# Designing a minibinder for a GNAT family acetyltransferase

The target is a GNAT family acetyltransferase from the Terrabacteria group, possibly a single domain of the full protein. Its site spans helices, strands and loops, with both hydrophobic and charged side chains.

Target sequence: MKDLLQYRNELLCGEKITLRGTTAEDEAILAKWWNEETMLLGNRSRIVPTFTEENSSLFHSWSSNQARTGFGLTIENKQGEVVGHITAFNLSMPEMIATIGILVGPEHQGKGYGTEAMRKAIRICFEELNAHKVELNVFSYNENAIKMYEKVGFVLEGRRRAASYHHGQFYDVLTMGILREEYFSR

Starting minibinder, 67 residues: MARRRREMTEAEKRENERAIDELIRLAKRKGIDSPEFQREYRAWREEHGFPGQFLLFLDRLGRALAS

This is the structural model for those sequences.
Amino acid sequence: MKDLLQYRNELLCGEKITLRGTTAEDEAILAKWWNEETMLLGNRSRIVPTFTEENSSLFHSWSSNQARTGFGLTIENKQGEVVGHITAFNLSMPEMIATIGILVGPEHQGKGYGTEAMRKAIRICFEELNAHKVELNVFSYNENAIKMYEKVGFVLEGRRRAASYHHGQFYDVLTMGILREEYFSR
Amino acid sequence: MARRRREMTEAEKRENERAIDELIRLAKRKGIDSPEFQREYRAWREEHGFPGQFLLFLDRLGRALAS
Repeated sequence: MKDLLQYRNELLCGEKITLRGTTAEDEAILAKWWNEETMLLGNRSRIVPTFTEENSSLFHSWSSNQARTGFGLTIENKQGEVVGHITAFNLSMPEMIATIGILVGPEHQGKGYGTEAMRKAIRICFEELNAHKVELNVFSYNENAIKMYEKVGFVLEGRRRAASYHHGQFYDVLTMGILREEYFSR
Repeated sequence: MARRRREMTEAEKRENERAIDELIRLAKRKGIDSPEFQREYRAWREEHGFPGQFLLFLDRLGRALAS
């Protein structure tokens, strides 16, 4: 039906990107980027990078879409290249709050891919997953990400002082969110 | 804690993949507006169309019908 294909385009297809199912080839690329991203941001509980096969298994799990809630999708540009990955998770009754995670490959940053992918994920969370709220965490020094999250509608909710430790330092973690009523009132 | 969500069994995964394959074949044969497709789509959506699976189905449907 025409409405079903239109709905697919509204949920998955932006001007610069398409969200799609993750392939094994994607998993290898994402796993490599995950090590680089995690090491730079210190978002790992382990002292050393995880082997690529272990990270590939992790992205495989996150992208299987076998759970009753949530999703994990590859961000593809219009040239057919993998540029990132986006997930929604932790969504459960009764709160119905989705946490969004996003990874954009280093060479693909600054091109609007993350912005479009985030807008699509927010829409999916509210319109398909019936979320009450979407939320994320971000390191306070990541000014570009914070600006993008504000642009797509996230509101600062708190600062967890010295909430993350890596490379001999503590970092503040910002919590940001969008309420369902805020999304639908636009 | 984030991974406490219930997963489909391997048997459930295979069953759902077959169901999606059948829906895609039906869409190509009869069109997405046909009563046959709509009946099977609604049945699948109710039984197996968890949000992540629905998104994968939409992706495959759009690619299969190419425009």

All structures here are computer models, and their effects on binding are predicted, not measured. Each variant is built on the running best.

## 1. Variant L58->K/G62->K

Compared with the starting design, the binder carrying L58->K/G62->K shows a large predicted loss of affinity. Both positions lie in binder helix 3, where L58 rests against target R8 and G62 grazes target L5 and R8. The variant cannot be placed reliably. Lysines beside that arginine plausibly bring repulsion and crowding, though their effects aren't separated.

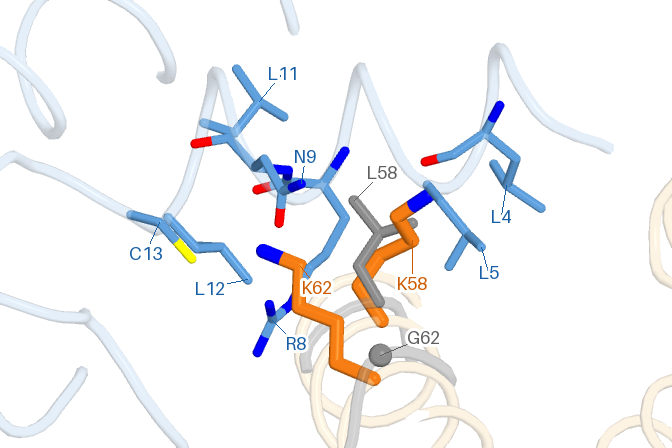
L58->K/G62->K overlaid on the earlier pose near target L5 and R8, with old side chains gray, new ones orange and target residues blue. Dashes in these pictures mark polar contacts in a single prediction; some don't hold up in repeat predictions, and the text doesn't count them.

## 2. Variant R5->I/L58->E

The R5->I/L58->E variant's predicted grip is far looser than before. Binder loop residue R5 originally touches target A67, and the variant finds no convincing binding mode. Glutamate might seem a natural partner for target R8, but with either charge now tried at binder position 58, I suspect the spot needs a nonpolar side chain. Both tests include a second replacement, so that is tentative.

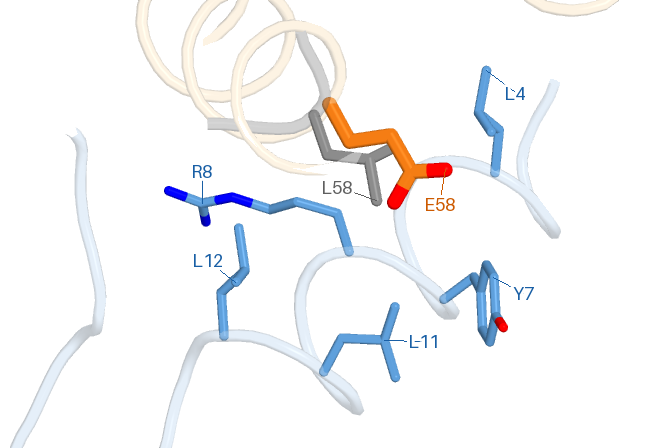
L58->E overlaid on the earlier pose near target L4, Y7 and R8.

## 3. Variant L55->A

L55->A likely makes this a much looser binder than the running best. Binder L55, in helix 3, nestles against target F71 and I124. Trimming it to alanine is enough to leave the pose uncertain, which suggests that leucine fills an important hydrophobic space that a methyl group cannot.

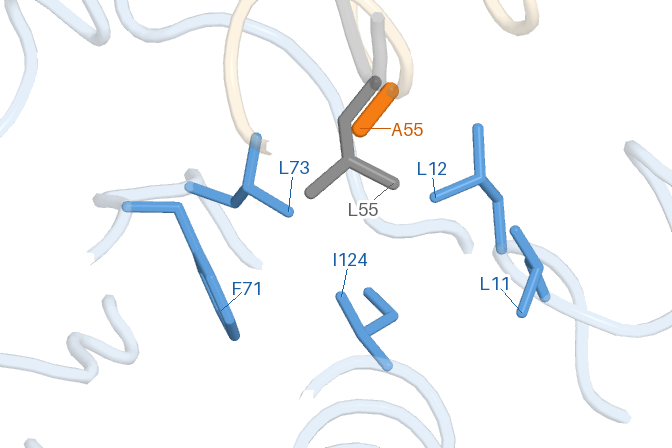
L55->A beside target F71, L73 and I124.

## 4. Variant Y41->F/R45->H/L55->Y

Against the running best, Y41->F/R45->H/L55->Y shows a steep drop in computed affinity. In binder helix 2, Y41 contacts target L4 and R45 forms a salt bridge with target E128. No dependable pose emerges. The shorter, mostly neutral histidine is unlikely to keep that bridge, and tyrosine may be too bulky for the space L55 fills, but no single replacement can be blamed.

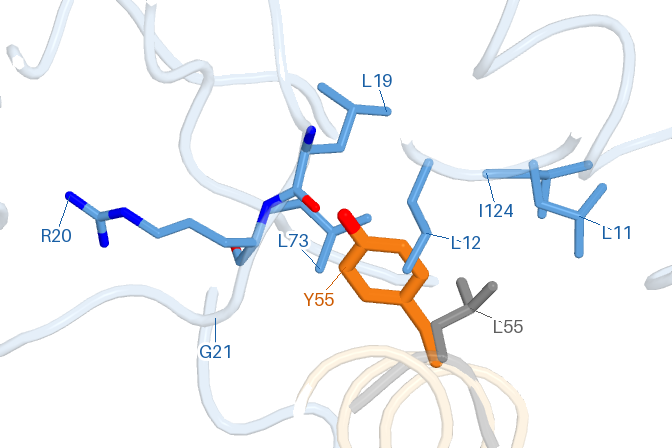
L55->Y overlaid on the earlier pose near target L12, L73 and I124.

## 5. Variant D33->W

The D33->W variant's modelled grip is about as tight as before. Binder D33 sits in a loop with no lasting target contact, whereas tryptophan reaches target M1, K2 and D3. The chain end may be too mobile to reward the extra contact, and the replacement is not kept.

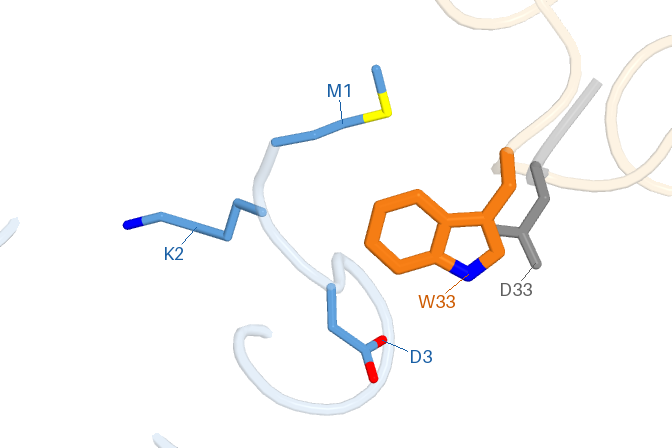
D33->W next to target M1, K2 and D3.

## 6. Variant R4->H/R6->L

R4->H/R6->L is predicted to give a tighter binder, and it becomes the running best. Both replacements are in the binder's opening loop, where position 4 makes no steady contact either way. Binder R6 puts a positive charge close to target R68, while L6 forms a backbone-to-backbone hydrogen bond with it. Relieving the repulsion may let the backbones meet, although neither replacement is tested alone.

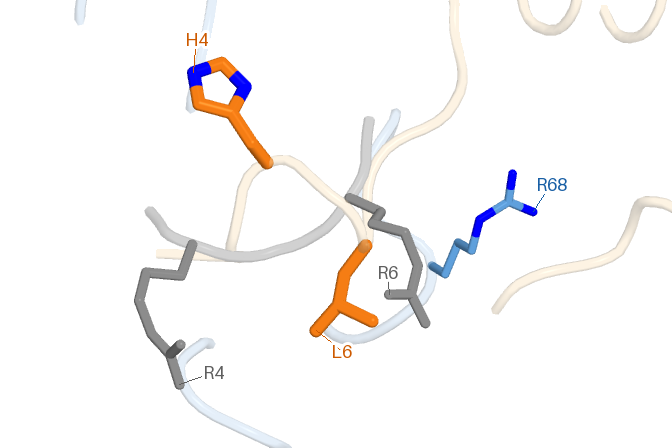
R4->H/R6->L with target R68.

## 7. Variant F50->Y

Relative to the running best, the binder carrying F50->Y gains predicted affinity, so the replacement is carried forward. In the loop before binder helix 3, F50 leans on target R68, and Y50 extends that contact to target Q66 and A67. Tyrosine keeps the ring and adds a hydroxyl, which probably suits this polar loop, though no new hydrogen bond is evident.

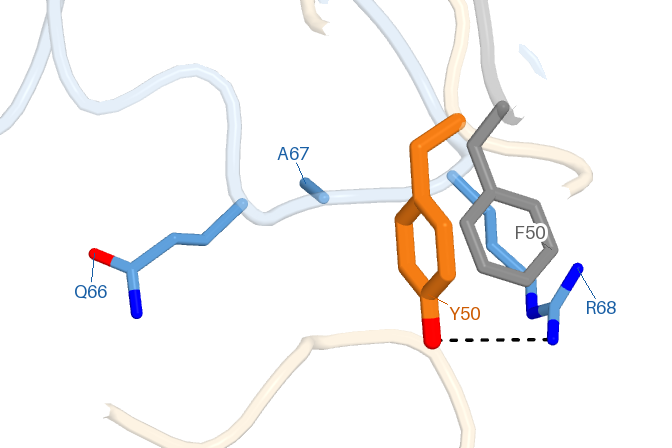
F50->Y against target Q66, A67 and R68.

## 8. Variant L6->R/Y41->R/L55->K

The L6->R/Y41->R/L55->K variant's expected grip is much looser than before, and its placement is unresolved. It restores a positive charge near target R68 and puts charges where binder Y41 meets target L4 and binder L55 meets target F71, L73 and I124. Any of these could hurt, and burying lysine in that hydrophobic patch looks especially costly.

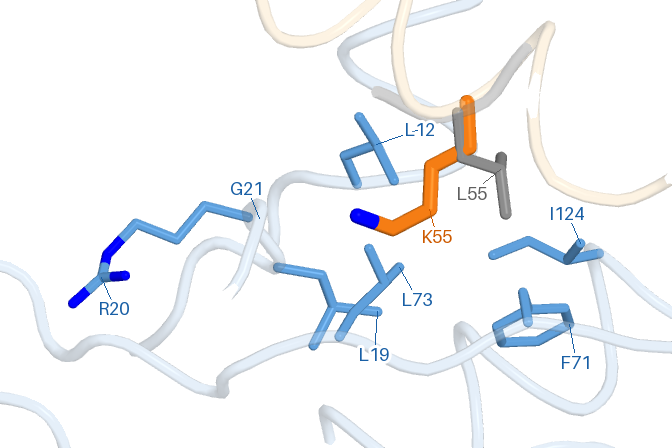
L55->K overlaid on the earlier pose near target F71, L73 and I124.

## 9. Variant Y41->L

Y41->L likely leaves the binder looser than the running best. Leucine still touches target L4, but binder L55 loses touch with target L73. Binder M8 and E10 also each lose a hydrogen bond to target Q66, while binder K13 gains one. The larger ring may help seat the binder as a whole.

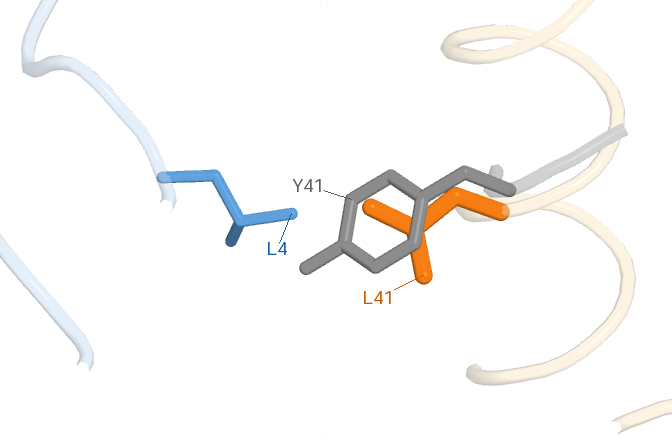
Y41->L beside target L4.

## 10. Variant D33->N

In comparison to the running best, D33->N shows essentially no change in predicted affinity. The neutral asparagine only brushes target D3. As with tryptophan, this binder loop position seems to matter little, and D33 stays.

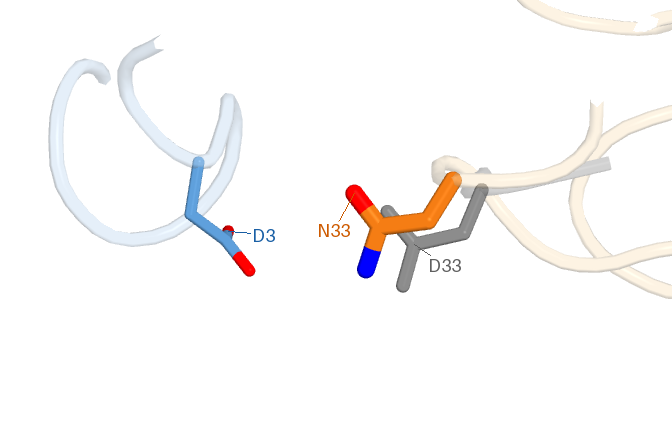
D33->N near target D3.

## 11. Variant Q53->N/L65->R

The Q53->N/L65->R variant's computed grip is far looser than before. In binder helix 3, Q53 hydrogen-bonds to the backbone of target N65, and the shorter N53 makes a backbone-to-backbone bond there instead. Binder R65 still contacts target L5, but brings a charge to a leucine pairing. Binder M8 and E10 lose hydrogen bonds to target Q66, and binder P51 parts from target R68. Either replacement could be unsettling the fit along that loop.

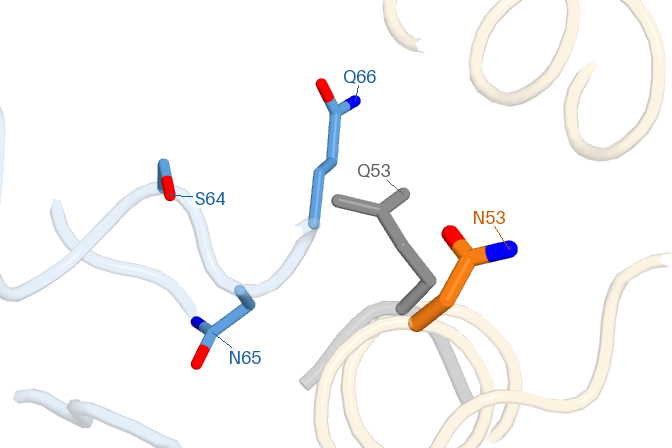
Q53->N near target S64, N65 and Q66.

## 12. Variant E7->Q/N16->S/E40->L

E7->Q/N16->S/E40->L likely makes the binder neither tighter nor looser, so the running best stands. Binder loop residue E7 touches target A67, and Q7 reaches target Q66 as well. Binder positions 16 and 40, in helices 1 and 2, have no steady target contact before or after.

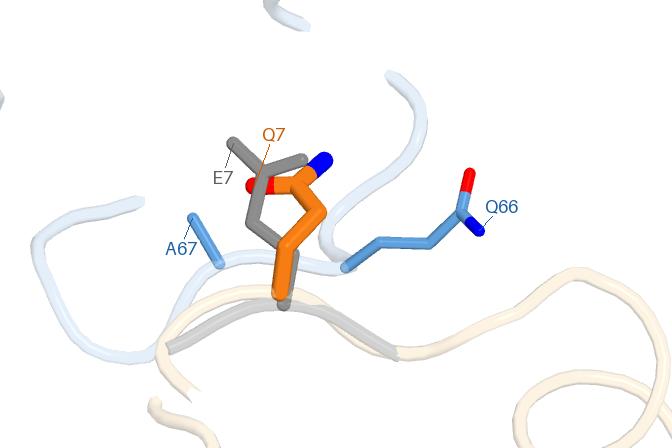
E7->Q beside target Q66 and A67.

## 13. Variant R5->K/E7->K/L61->K

Next to the running best, R5->K/E7->K/L61->K shows a large loss of predicted affinity, with no trustworthy pose. Beforehand, binder R5 skims target R68, binder E7 touches target A67, and L61 in binder helix 3 lies against target L4 and L5. Lysine is a poor match for those leucines, and reversing the charge at position 7 could repel target R68. The causes can't be untangled here.

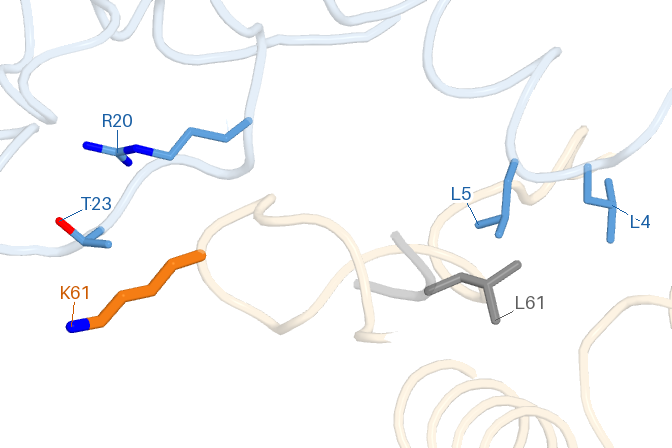
L61->K overlaid on the earlier pose near target L4 and L5.

## 14. Variant E40->L

The E40->L variant's predicted grip is no tighter or looser than before, and it is not retained. Neither side chain steadily engages the target. Binder M8 and E10 each lose a hydrogen bond to target Q66 at no apparent cost, so those losses alone may not explain variants 9 and 11.

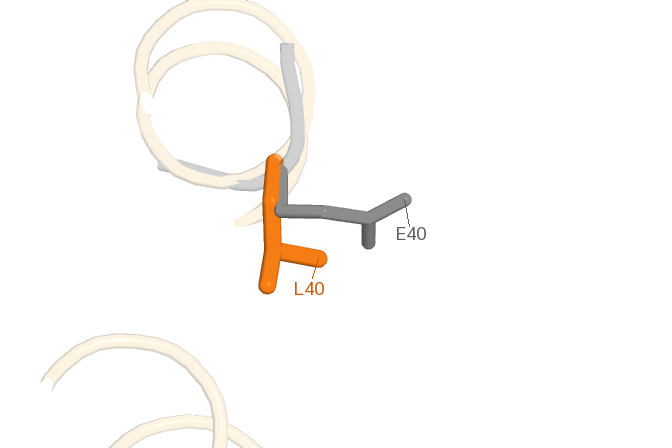
E40->L, with no target residue close enough to be drawn.

## 15. Variant E7->Q/N16->S/H48->N

E7->Q/N16->S/H48->N likely makes a tighter binder, and it takes over as the running best. Binder position 7 shifts its contact from target A67 to Q66. Binder positions 16 and 48, the latter in a loop, make no steady contact, and binder L55 loses touch with target L73. The contacts don't explain the gain. The contrast with variant 12 hints at H48->N, but that replacement is never tested alone.

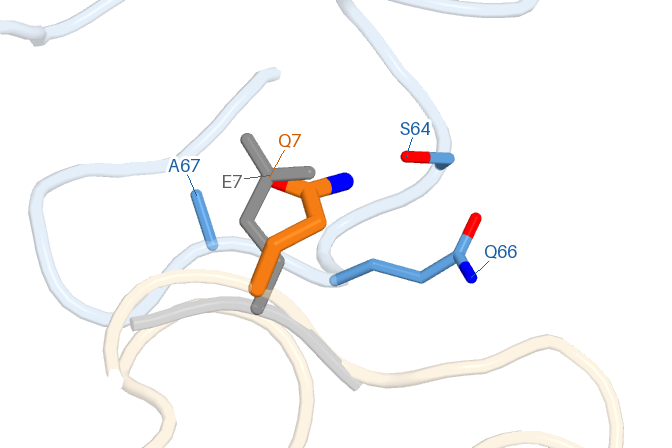
E7->Q near target S64, Q66 and A67.

## 16. Variant K13->T/P51->N/G62->W

The binder carrying K13->T/P51->N/G62->W shows far lower predicted affinity than the running best. In binder helix 1, T13 keeps lysine's contact with target Q66 and adds a hydrogen bond. At the start of binder helix 3, N51 trades proline's contacts with target R68 and L129 for a backbone bond to R68, and binder G52 gains one to target G70. Binder W62 presses on target L5 and R8, which glycine only grazes.

Meanwhile, binder Y50 loses target Q66 and A67, and binder M8 loses a hydrogen bond to Q66. The new bonds apparently don't compensate. Losing the rigid proline or wedging in tryptophan could each shift the helix.

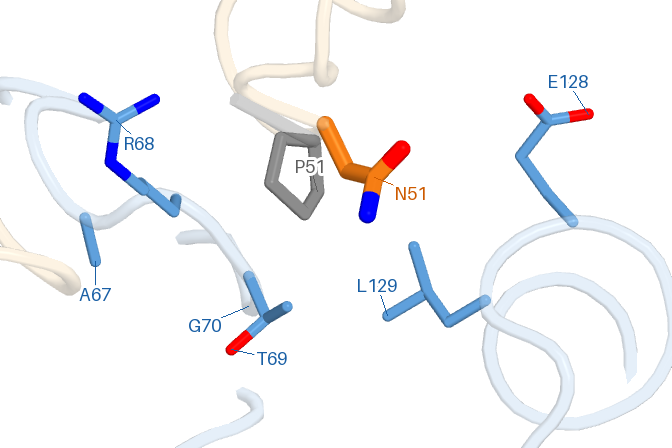
P51->N near target R68, G70 and L129.

## What this target wants

The overall best is variant 15, which carries R4->H/R6->L/E7->Q/N16->S/H48->N/F50->Y. It has a confidently modelled interface and is predicted to bind far better than the starting design.

Final sequence: MARHRLQMTEAEKRESERAIDELIRLAKRKGIDSPEFQREYRAWREENGYPGQFLLFLDRLGRALAS

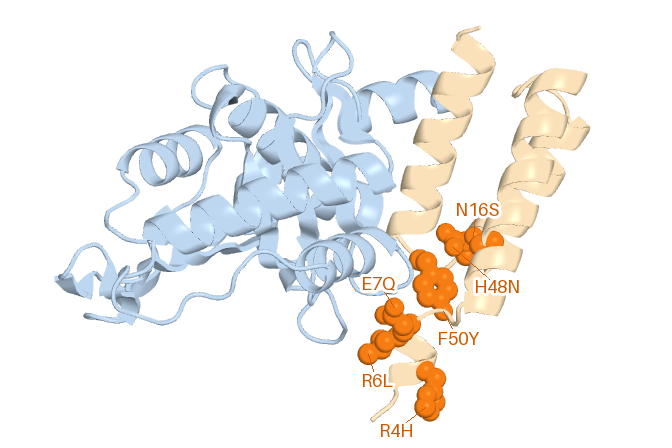
The whole final complex, with the target pale blue, the binder pale orange and side chains that differ from the start as orange spheres.

The predictions favor a hydrophobic face on binder helix 3. The clearest case is leucine at 55, against target F71 and I124. Binder L58, L61 and L65 cover target L4 and L5, and tyrosine does better than leucine at neighboring binder position 41. Around this core, the modelled interface retains salt bridges from binder R45, D59 and R63 to target E128, R8 and E76, respectively, though none is tested alone.

Along the target's N65 to R68 loop, the predictions favor tyrosine at binder position 50 and, less certainly, an uncharged residue at 6. Binder P51 and Q53 also look worth keeping, while positions 33 and 40 appear tolerant.

They disfavor shrinking binder L55. Judging from combined replacements, they also disfavor charges on the hydrophobic face, added positive charge near target R8 or R68, and large side chains in place of binder G62.